# Reading a nanobody interface, edit by edit

The target is a GTP-binding protein.

Target sequence: MSLEKHDLIHELPESKEAIHLLKTNSTHFAKLFDEYHEVDHAVHRVETGAENTSDEYLENLKKKRLNLKDQLFSMIREYEASTAS

Starting nanobody (both chains numbered sequentially): QVQLVESGGGLVQPGGSLRLSCAASGSISSALIVGWYRQAPGEQRESVASMLPGDKTKYADSVKGRFTISRDNAKNTVALQMNSLKPEDTAVYYCHAMQIQGPTLIHYWGQGTQVTVSS

Modelled complex:
Amino acid sequence: MSLEKHDLIHELPESKEAIHLLKTNSTHFAKLFDEYHEVDHAVHRVETGAENTSDEYLENLKKKRLNLKDQLFSMIREYEASTAS
Amino acid sequence: QVQLVESGGGLVQPGGSLRLSCAASGSISSALIVGWYRQAPGEQRESVASMLPGDKTKYADSVKGRFTISRDNAKNTVALQMNSLKPEDTAVYYCHAMQIQGPTLIHYWGQGTQVTVSS
Repeated sequence: MSLEKHDLIHELPESKEAIHLLKTNSTHFAKLFDEYHEVDHAVHRVETGAENTSDEYLENLKKKRLNLKDQLFSMIREYEASTAS
Repeated sequence: QVQLVESGGGLVQPGGSLRLSCAASGSISSALIVGWYRQAPGEQRESVASMLPGDKTKYADSVKGRFTISRDNAKNTVALQMNSLKPEDTAVYYCHAMQIQGPTLIHYWGQGTQVTVSS
């Protein structure tokens, strides 16, 4: 085992408020958020040996995780840019 | 769709007050954020005041304690009370609203109203 979980709140601790508001006010964001964490947990299970998959399947999970992360970050950053600071 | 129309701008002396108002077509209660931006000539547009869900407010440091944002969902309006105005507050002020529609954050802007603070 060598890879850390990619918890979204851990990666953007200053954005906890935005994440909570977007989850509450966007079913789309909430769905992406849940899917991101499901995929991240699946990657973690494979990498720690708790689940067996092909190397190709694992790499596809990692690509999906990155894509979901990019979508979530984009929404978070656009939301925060719309608030006074 | 939301259309925004500002009013209340004008010329005022330093230390004076103005109240900006923004009338919306359609309900602003569906907007996730409503707020006010300003832009001075040659400067980037900046957020001045925002109202978030739960009537939470945020202000730029340069206006804290002097400006107050409020909204009246029944009248479908957003207001900015500006007190203790300074020459550096001179700008075009824009009403702003943001909605979420699926994967997209949709921004609505008014046409702007000029505020000039000068002796």

All structures and binding effects here are computed, and only experiments could confirm them.

## The CDR2 and CDR3 contacts

Problem 1. The binder's Ser50 touches target Thr83 and hydrogen-bonds to the backbone of target Ala84, while its Tyr59 grazes target Ala84 and Ser85. What follows from Ser50→Thr with Tyr59→Ala?

Solution. The pair is predicted to be harmless but no improvement, so the starting sequence remains the working design. Thr50 keeps both contacts, probably because it also carries a hydroxyl.

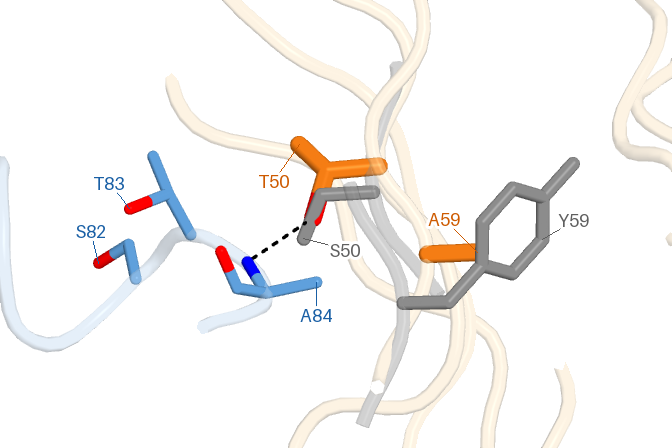
Ser50→Thr and Tyr59→Ala near target Thr83 and Ala84, with old side chains gray, new ones orange and target residues blue. Here and below, any dashes link polar atoms that lie close in one sampled model; some don't hold up in repeat predictions, and the text doesn't count them.

Problem 2. Binder Gly54 has no lasting contact, and Leu105 rests against target Met75, Glu78 and Tyr79. How do Gly54→Asn and Leu105→Trp fare?

Solution. They come out far ahead in the prediction and enter the working design. Trp105 retains target Glu78 and Tyr79, reaches Leu22 and hydrogen-bonds to the Met75 backbone. Asn54 finds no steady partner, so the broad indole ring is the likelier contributor, though this round cannot separate the edits.

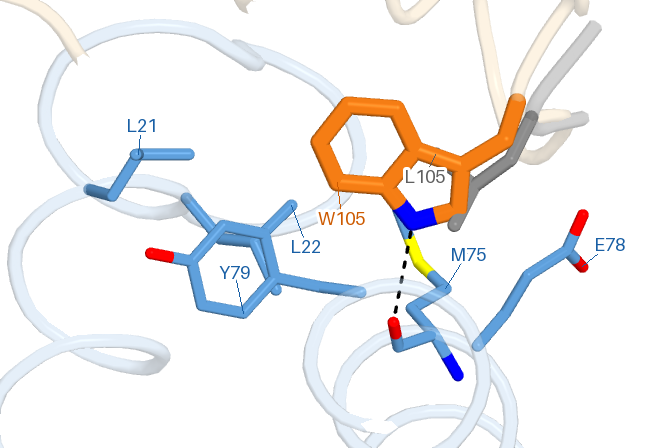
Leu105→Trp among target Leu22, Met75, Glu78 and Tyr79.

Problem 3. Binder Met98 now touches target Ser82, and Trp105 holds the contacts just described. What about Met98→Leu with Trp105→Leu?

Solution. This combination is predicted to be harmful and is dropped. Leu98 meets target Tyr79, while Leu105 touches only target Met75 and Glu78. Losing the ring's reach and hydrogen bond may be the cost here.

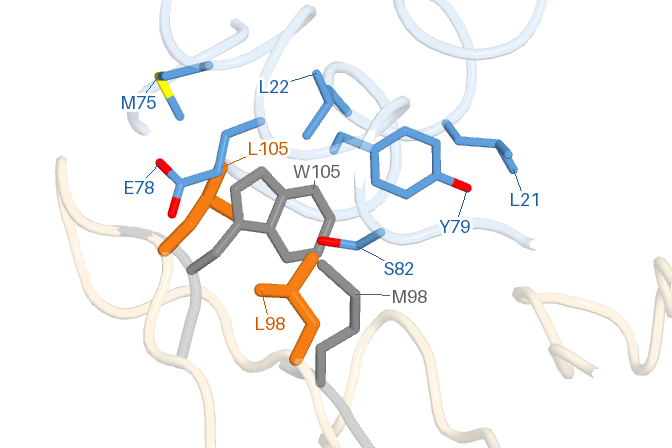
Trp105→Leu and Met98→Leu beside target Met75, Glu78, Tyr79 and Ser82.

Problem 4. Binder Lys58 forms a salt bridge with target Glu17 and leans on Ala84. What does Lys58→Arg do?

Solution. It comes out behind in the prediction, so lysine stays. Arginine keeps the salt bridge but leaves target Ala84. Charge is conserved, so shape may matter in this setting.

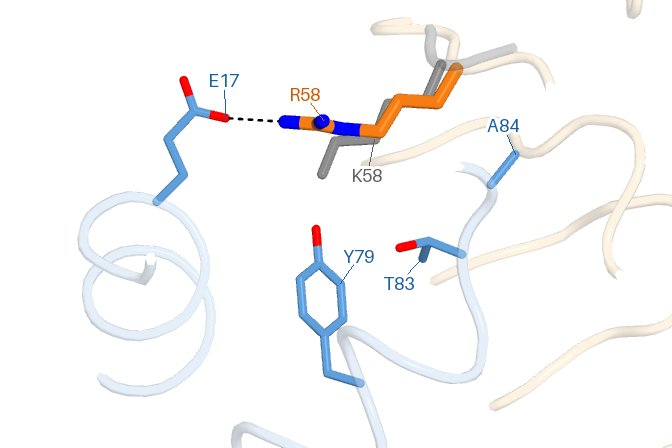
Lys58→Arg with target Glu17 and Ala84.

Problem 5. Binder Pro53 lies against target Leu21, and Met98 against target Ser82. Where do Pro53→Ile and Met98→Leu lead?

Solution. The edits are predicted to be helpful, and both are kept. Ile53 meets target Asn25, while Leu98 only brushes target Tyr79 and Ser82. Binder Leu32, Ile33 and Leu52 gain contacts with target Tyr79, Ser82 and Leu21, respectively. That added packing may outweigh the hydrogen bonds lost by binder Tyr37 and Trp105.

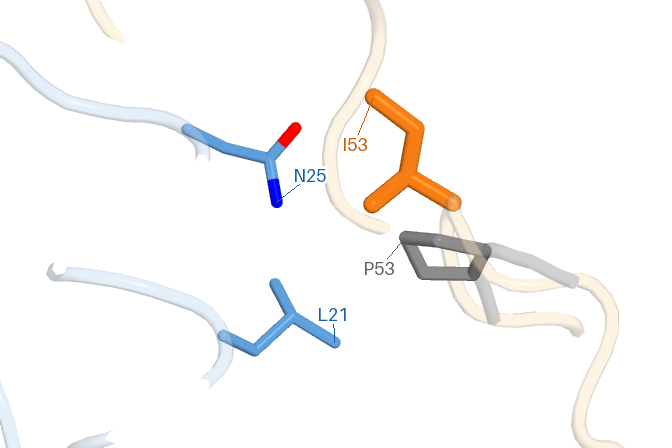
Pro53→Ile beside target Leu21 and Asn25.

## The target's C-terminal helix and tail

Problem 6. Binder Ser50 hydrogen-bonds to the target's Ala84 backbone, and His107 to target Glu78. What happens with Ser50→Asn and His107→Arg?

Solution. The prediction puts this pair far behind, and it is discarded. Asn50 scarcely reaches target Thr83, Arg107 bonds to target Ser82 instead, and binder Ser47 loses its hold on target Ala84. Disrupting several hydrogen bonds together plausibly explains the drop.

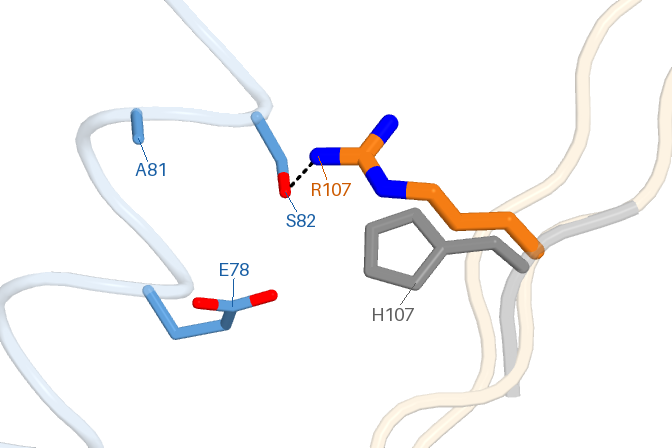
His107→Arg with target Glu78, Ala81 and Ser82.

Problem 7. Binder Tyr59 skims target Ala84 and Ser85, as Leu98 does target Tyr79 and Ser82. How do Tyr59→Phe and Leu98→Phe compare?

Solution. Together they are predicted to be very harmful, and neither stays. Phe59 remains peripheral. Phe98 presses on target Glu78, Tyr79 and Ser82, while binder Leu52 loses target Leu21. The ring may crowd the helix, although the missing hydroxyl at binder position 59 could also matter.

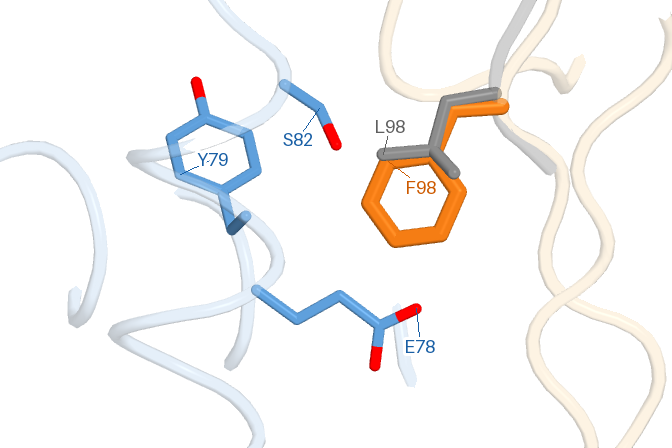
Leu98→Phe beside target Glu78, Tyr79 and Ser82.

## Around target Glu17, Leu21 and Asn25

Problem 8. Binder Lys58 still pairs with target Glu17 and touches Ala84. How does Lys58→Arg fare with Ile53 and Leu98 in the working design?

Solution. Arginine comes out behind in the prediction and is not adopted. Both contacts survive this time, so they do not explain the result.

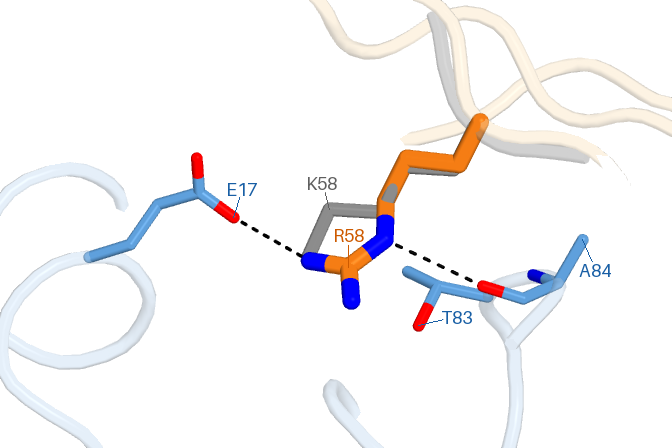
Lys58→Arg near target Glu17, Thr83 and Ala84.

Problem 9. Binder Leu52 sits against target Leu21. What is the effect of Leu52→Ala?

Solution. This single edit is predicted to be helpful and joins the working design. Ala52 only grazes target Leu21 and Tyr79. Binder Ser50 gains contact with target Thr83, though Ser47 loses its hydrogen bond to target Ala84. A smaller side chain may let its neighbors settle more comfortably.

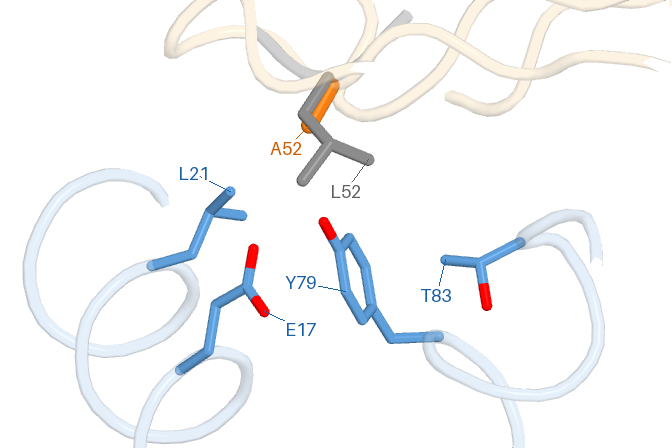
Leu52→Ala among target Leu21, Tyr79 and Thr83.

Problem 10. Binder Ala52 lightly touches target Leu21 and Tyr79, while Lys58 engages target Glu17 and Ala84. What do Ala52→Met and Lys58→Phe bring?

Solution. They fall far behind in the prediction and are rejected. Met52 reaches target Tyr79 and Phe58 target Thr83, but the salt bridge from position 58 disappears. Lost charge, restored bulk at position 52, or both could be responsible.

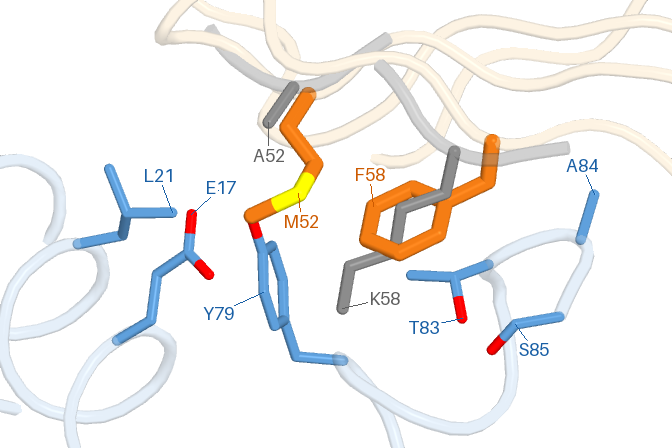
Lys58→Phe and Ala52→Met with target Glu17, Tyr79 and Thr83.

Problem 11. In the binder's CDR1, Leu32 contacts target Asn25 and Tyr79. How does Leu32→Phe turn out?

Solution. It is predicted to be harmful, so leucine remains. Phe32 keeps both partners and adds target Leu22, and binder Trp105 regains its bond to the target's Met75 backbone. These gains do not explain the setback, and show that a busier interface need not be favored.

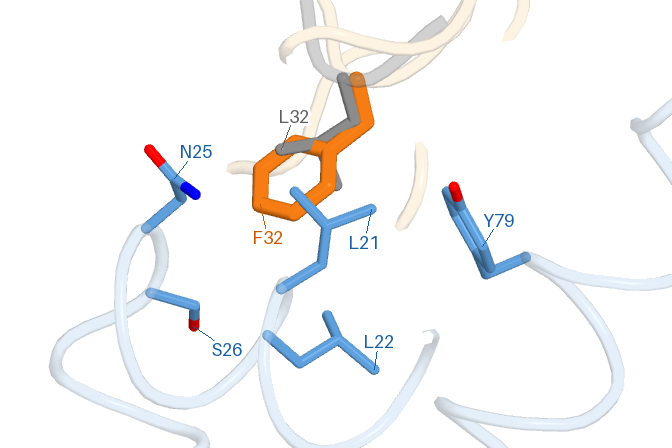
Leu32→Phe among target Leu22, Asn25 and Tyr79.

Problem 12. Binder Ile53 now spans target Leu21 and Asn25, and Lys58 holds target Glu17 and Ala84. What of Ile53→Tyr with Lys58→Arg?

Solution. The variant comes out behind in the prediction and is set aside. Arg58 preserves lysine's contacts, while Tyr53 keeps only target Asn25. Losing hydrophobic contact with target Leu21 may hurt, but arginine alone has also trailed before.

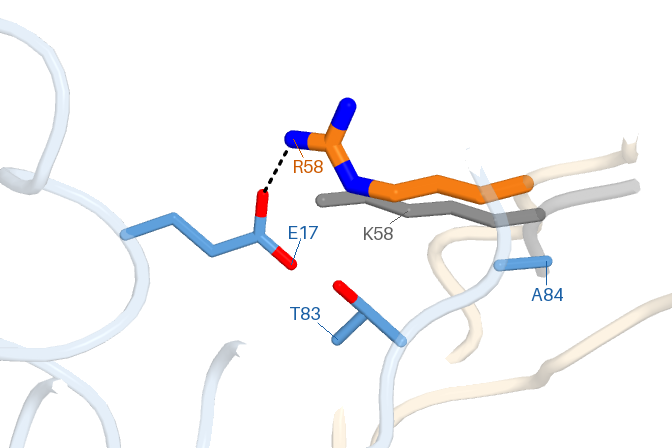
Lys58→Arg alongside target Glu17, Thr83 and Ala84.

Problem 13. Binder Ser50 touches target Thr83 and bonds to the Ala84 backbone, while Lys56 forms a salt bridge with target Glu17. What follows from Ser50→Ala and Lys56→Arg?

Solution. The pair is predicted to be strongly harmful, leaving the working design unchanged. Arg56 keeps its bridge. Ala50 still touches target Thr83 but lacks the hydroxyl for the hydrogen bond, and binder Lys58 loses both partners. These polar losses are a likely cause.

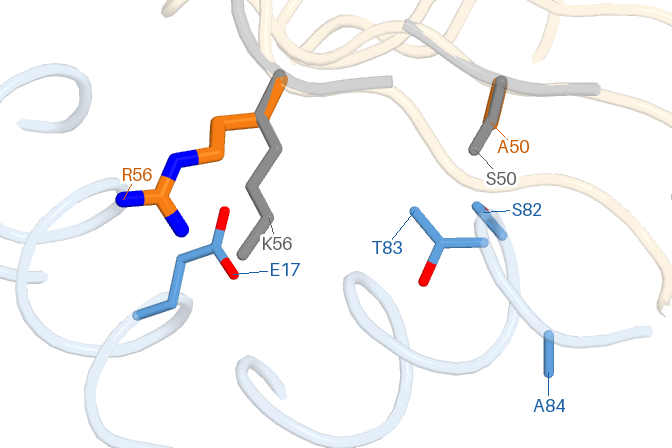
Ser50→Ala and Lys56→Arg with target Glu17, Thr83 and Ala84.

## Target Tyr79 and the surrounding surface

Problem 14. Binder Leu32 rests on target Asn25 and Tyr79, and Leu98 brushes target Tyr79 and Ser82. How do Leu32→Ile and Leu98→Thr perform?

Solution. They come out behind in the prediction and are not kept. Ile32 retains only target Tyr79, Thr98 hardly reaches target Ser82, and binder Ile33 loses target Thr83. Both replacements branch close to the backbone, which may suit this surface less well.

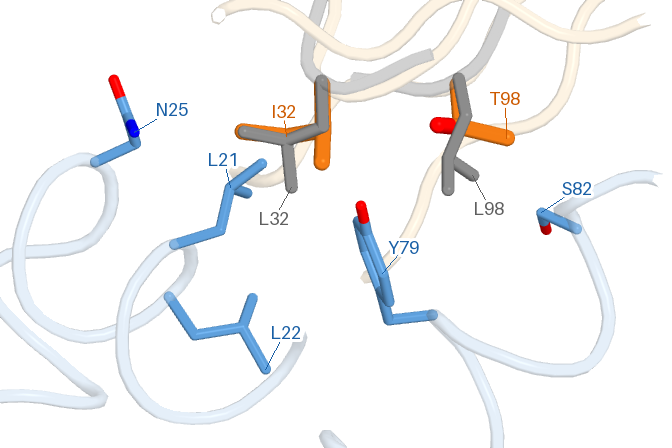
Leu32→Ile and Leu98→Thr near target Asn25, Tyr79 and Ser82.

Problem 15. Binder Ala52 makes glancing contact with target Leu21 and Tyr79, as Leu98 does with target Tyr79 and Ser82. What happens with Ala52→Gly and Leu98→Ala?

Solution. This round lands far behind in the prediction, and both edits are dropped. Gly52 skims target Tyr79 and Thr83, Ala98 has no steady partner, and the nanobody shifts on the target. Lightly touching side chains may still brace the interface, and glycine may also loosen CDR2.

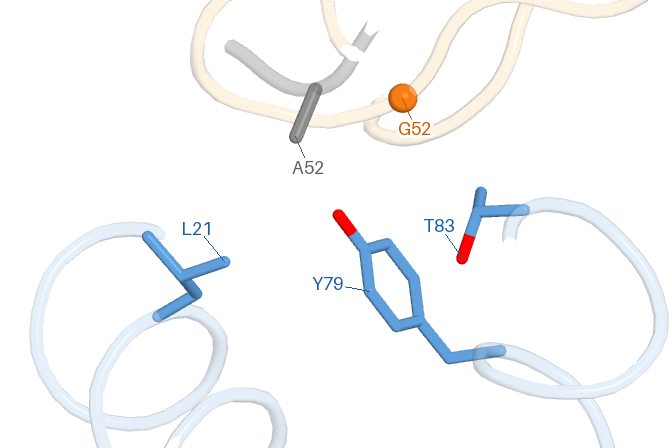
Ala52→Gly with target Leu21, Tyr79 and Thr83.

Problem 16. Binder Val34 makes no stable target contact, while Trp105 covers target Met75, Glu78 and Tyr79. Where do Val34→Thr and Trp105→Leu land?

Solution. They are predicted to be harmless, about level with the working design, which stays. Thr34 finds no partner. Leu105 gives up target Tyr79, but binder Leu98 picks it up. That could compensate, yet a similar exchange accompanies the setback in round 3, so tryptophan's value probably depends on its surroundings.

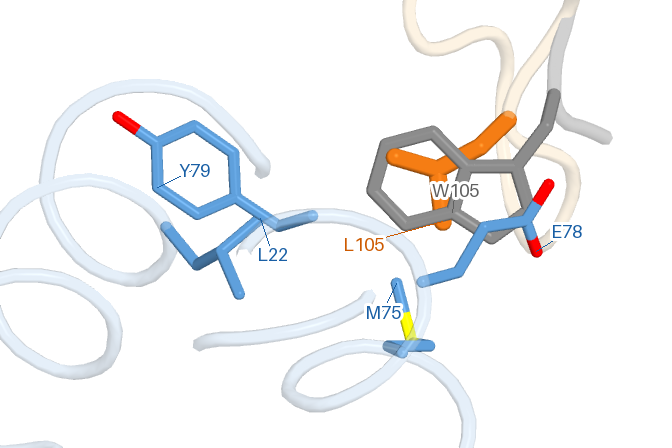
Trp105→Leu beside target Met75, Glu78 and Tyr79.

Problem 17. Binder Asn54 just reaches target Leu21, and Pro103 in CDR3 lies against target His28. What do Asn54→Thr and Pro103→Leu do?

Solution. The edits are predicted to be harmful and are left out. Thr54 stays marginal, while Leu103 keeps target His28 and adds Met75. The contacts offer no clear cause, though proline's rigidity may help shape the loop.

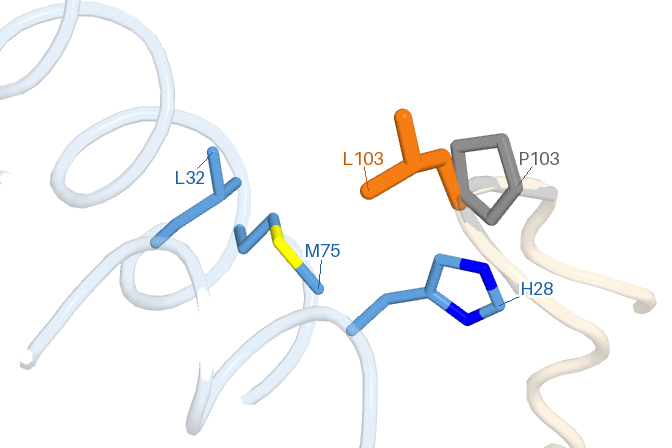
Pro103→Leu with the target's His28, Leu32 and Met75.

Problem 18. Binder Ile33 contacts target Tyr79, Ser82 and Thr83, and Ile53 contacts target Leu21 and Asn25. How do Ile33→His and Ile53→Val fare?

Solution. They come out far behind in the prediction, so both isoleucines stay. His33 loses target Ser82 and Val53 loses target Asn25. The binder's Ser50 hydrogen bond and Lys58 salt bridge also vanish, suggesting that hydrophobic packing helps position the polar contacts.

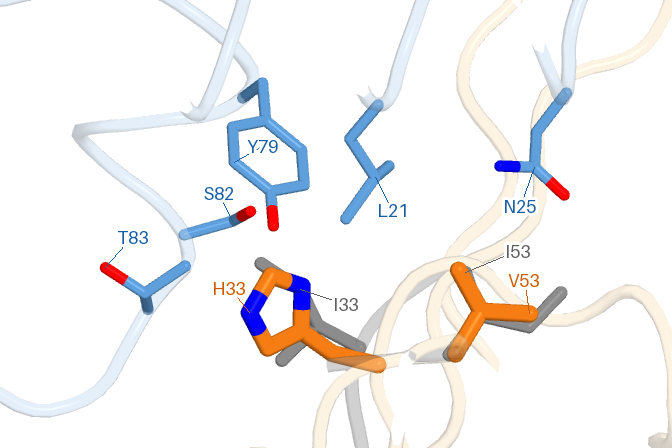
Ile33→His and Ile53→Val among target Leu21, Asn25, Tyr79 and Ser82.

Problem 19. Binder Lys58 bridges to target Glu17 and rests on Ala84. What does Lys58→Arg do alone, with Ala52 in the working design?

Solution. Here it is predicted to be harmless, without a gain, and lysine is retained. Arg58 keeps both contacts, while binder Lys56 loses its salt bridge. The contacts do not reveal why arginine is tolerated now.

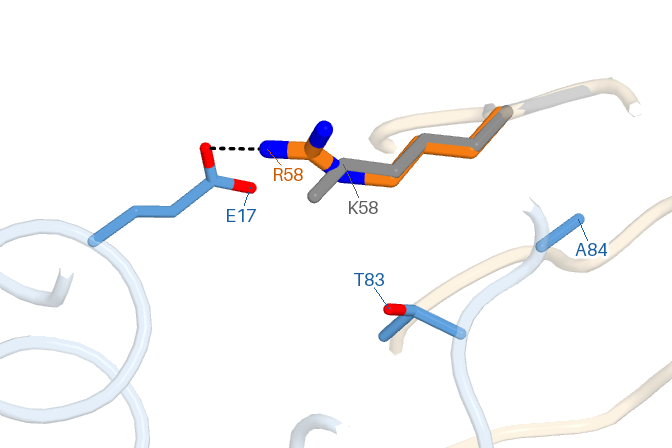
Lys58→Arg beside target Glu17, Thr83 and Ala84.

## The whole interface

The best design is the working design from round 9, which comes out far ahead of the start in the prediction and has a confidently modelled interface. It carries Leu52→Ala, Pro53→Ile, Gly54→Asn, Met98→Leu and Leu105→Trp.

Final sequence: QVQLVESGGGLVQPGGSLRLSCAASGSISSALIVGWYRQAPGEQRESVASMAINDKTKYADSVKGRFTISRDNAKNTVALQMNSLKPEDTAVYYCHALQIQGPTWIHYWGQGTQVTVSS

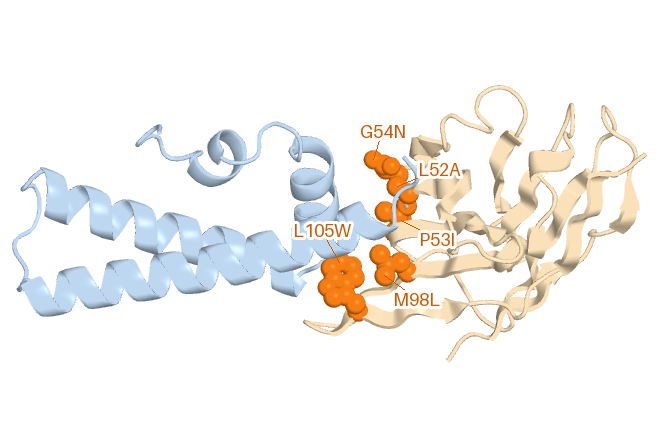
The final complex, with the target pale blue, the binder pale orange and side chains that differ from the start as orange spheres.

The predictions favor hydrophobic cover over the target's helices. Binder Leu32, Ile33 and Trp105 surround target Tyr79, Ile53 spans target Leu21 and Asn25, and Pro103 meets target His28. Tryptophan at binder position 105 accompanies the largest gain, although leucine matches it in one pairing. Alanine at position 52 is the only improvement traced to a single edit.

They also favor keeping the polar anchors: a small hydroxyl side chain at binder position 50 for the target's Ala84 backbone, Lys56 and Lys58 for target Glu17, and His107 for target Glu78.

In the binder, the predictions argue against phenylalanine at position 32 and find no advantage in arginine at 58. On the less certain evidence of paired edits, they also discourage removing the hydroxyl at 50 or the charge at 58, replacing the isoleucines at 33 and 53, placing a ring at 98, and shrinking Ala52 and Leu98 together.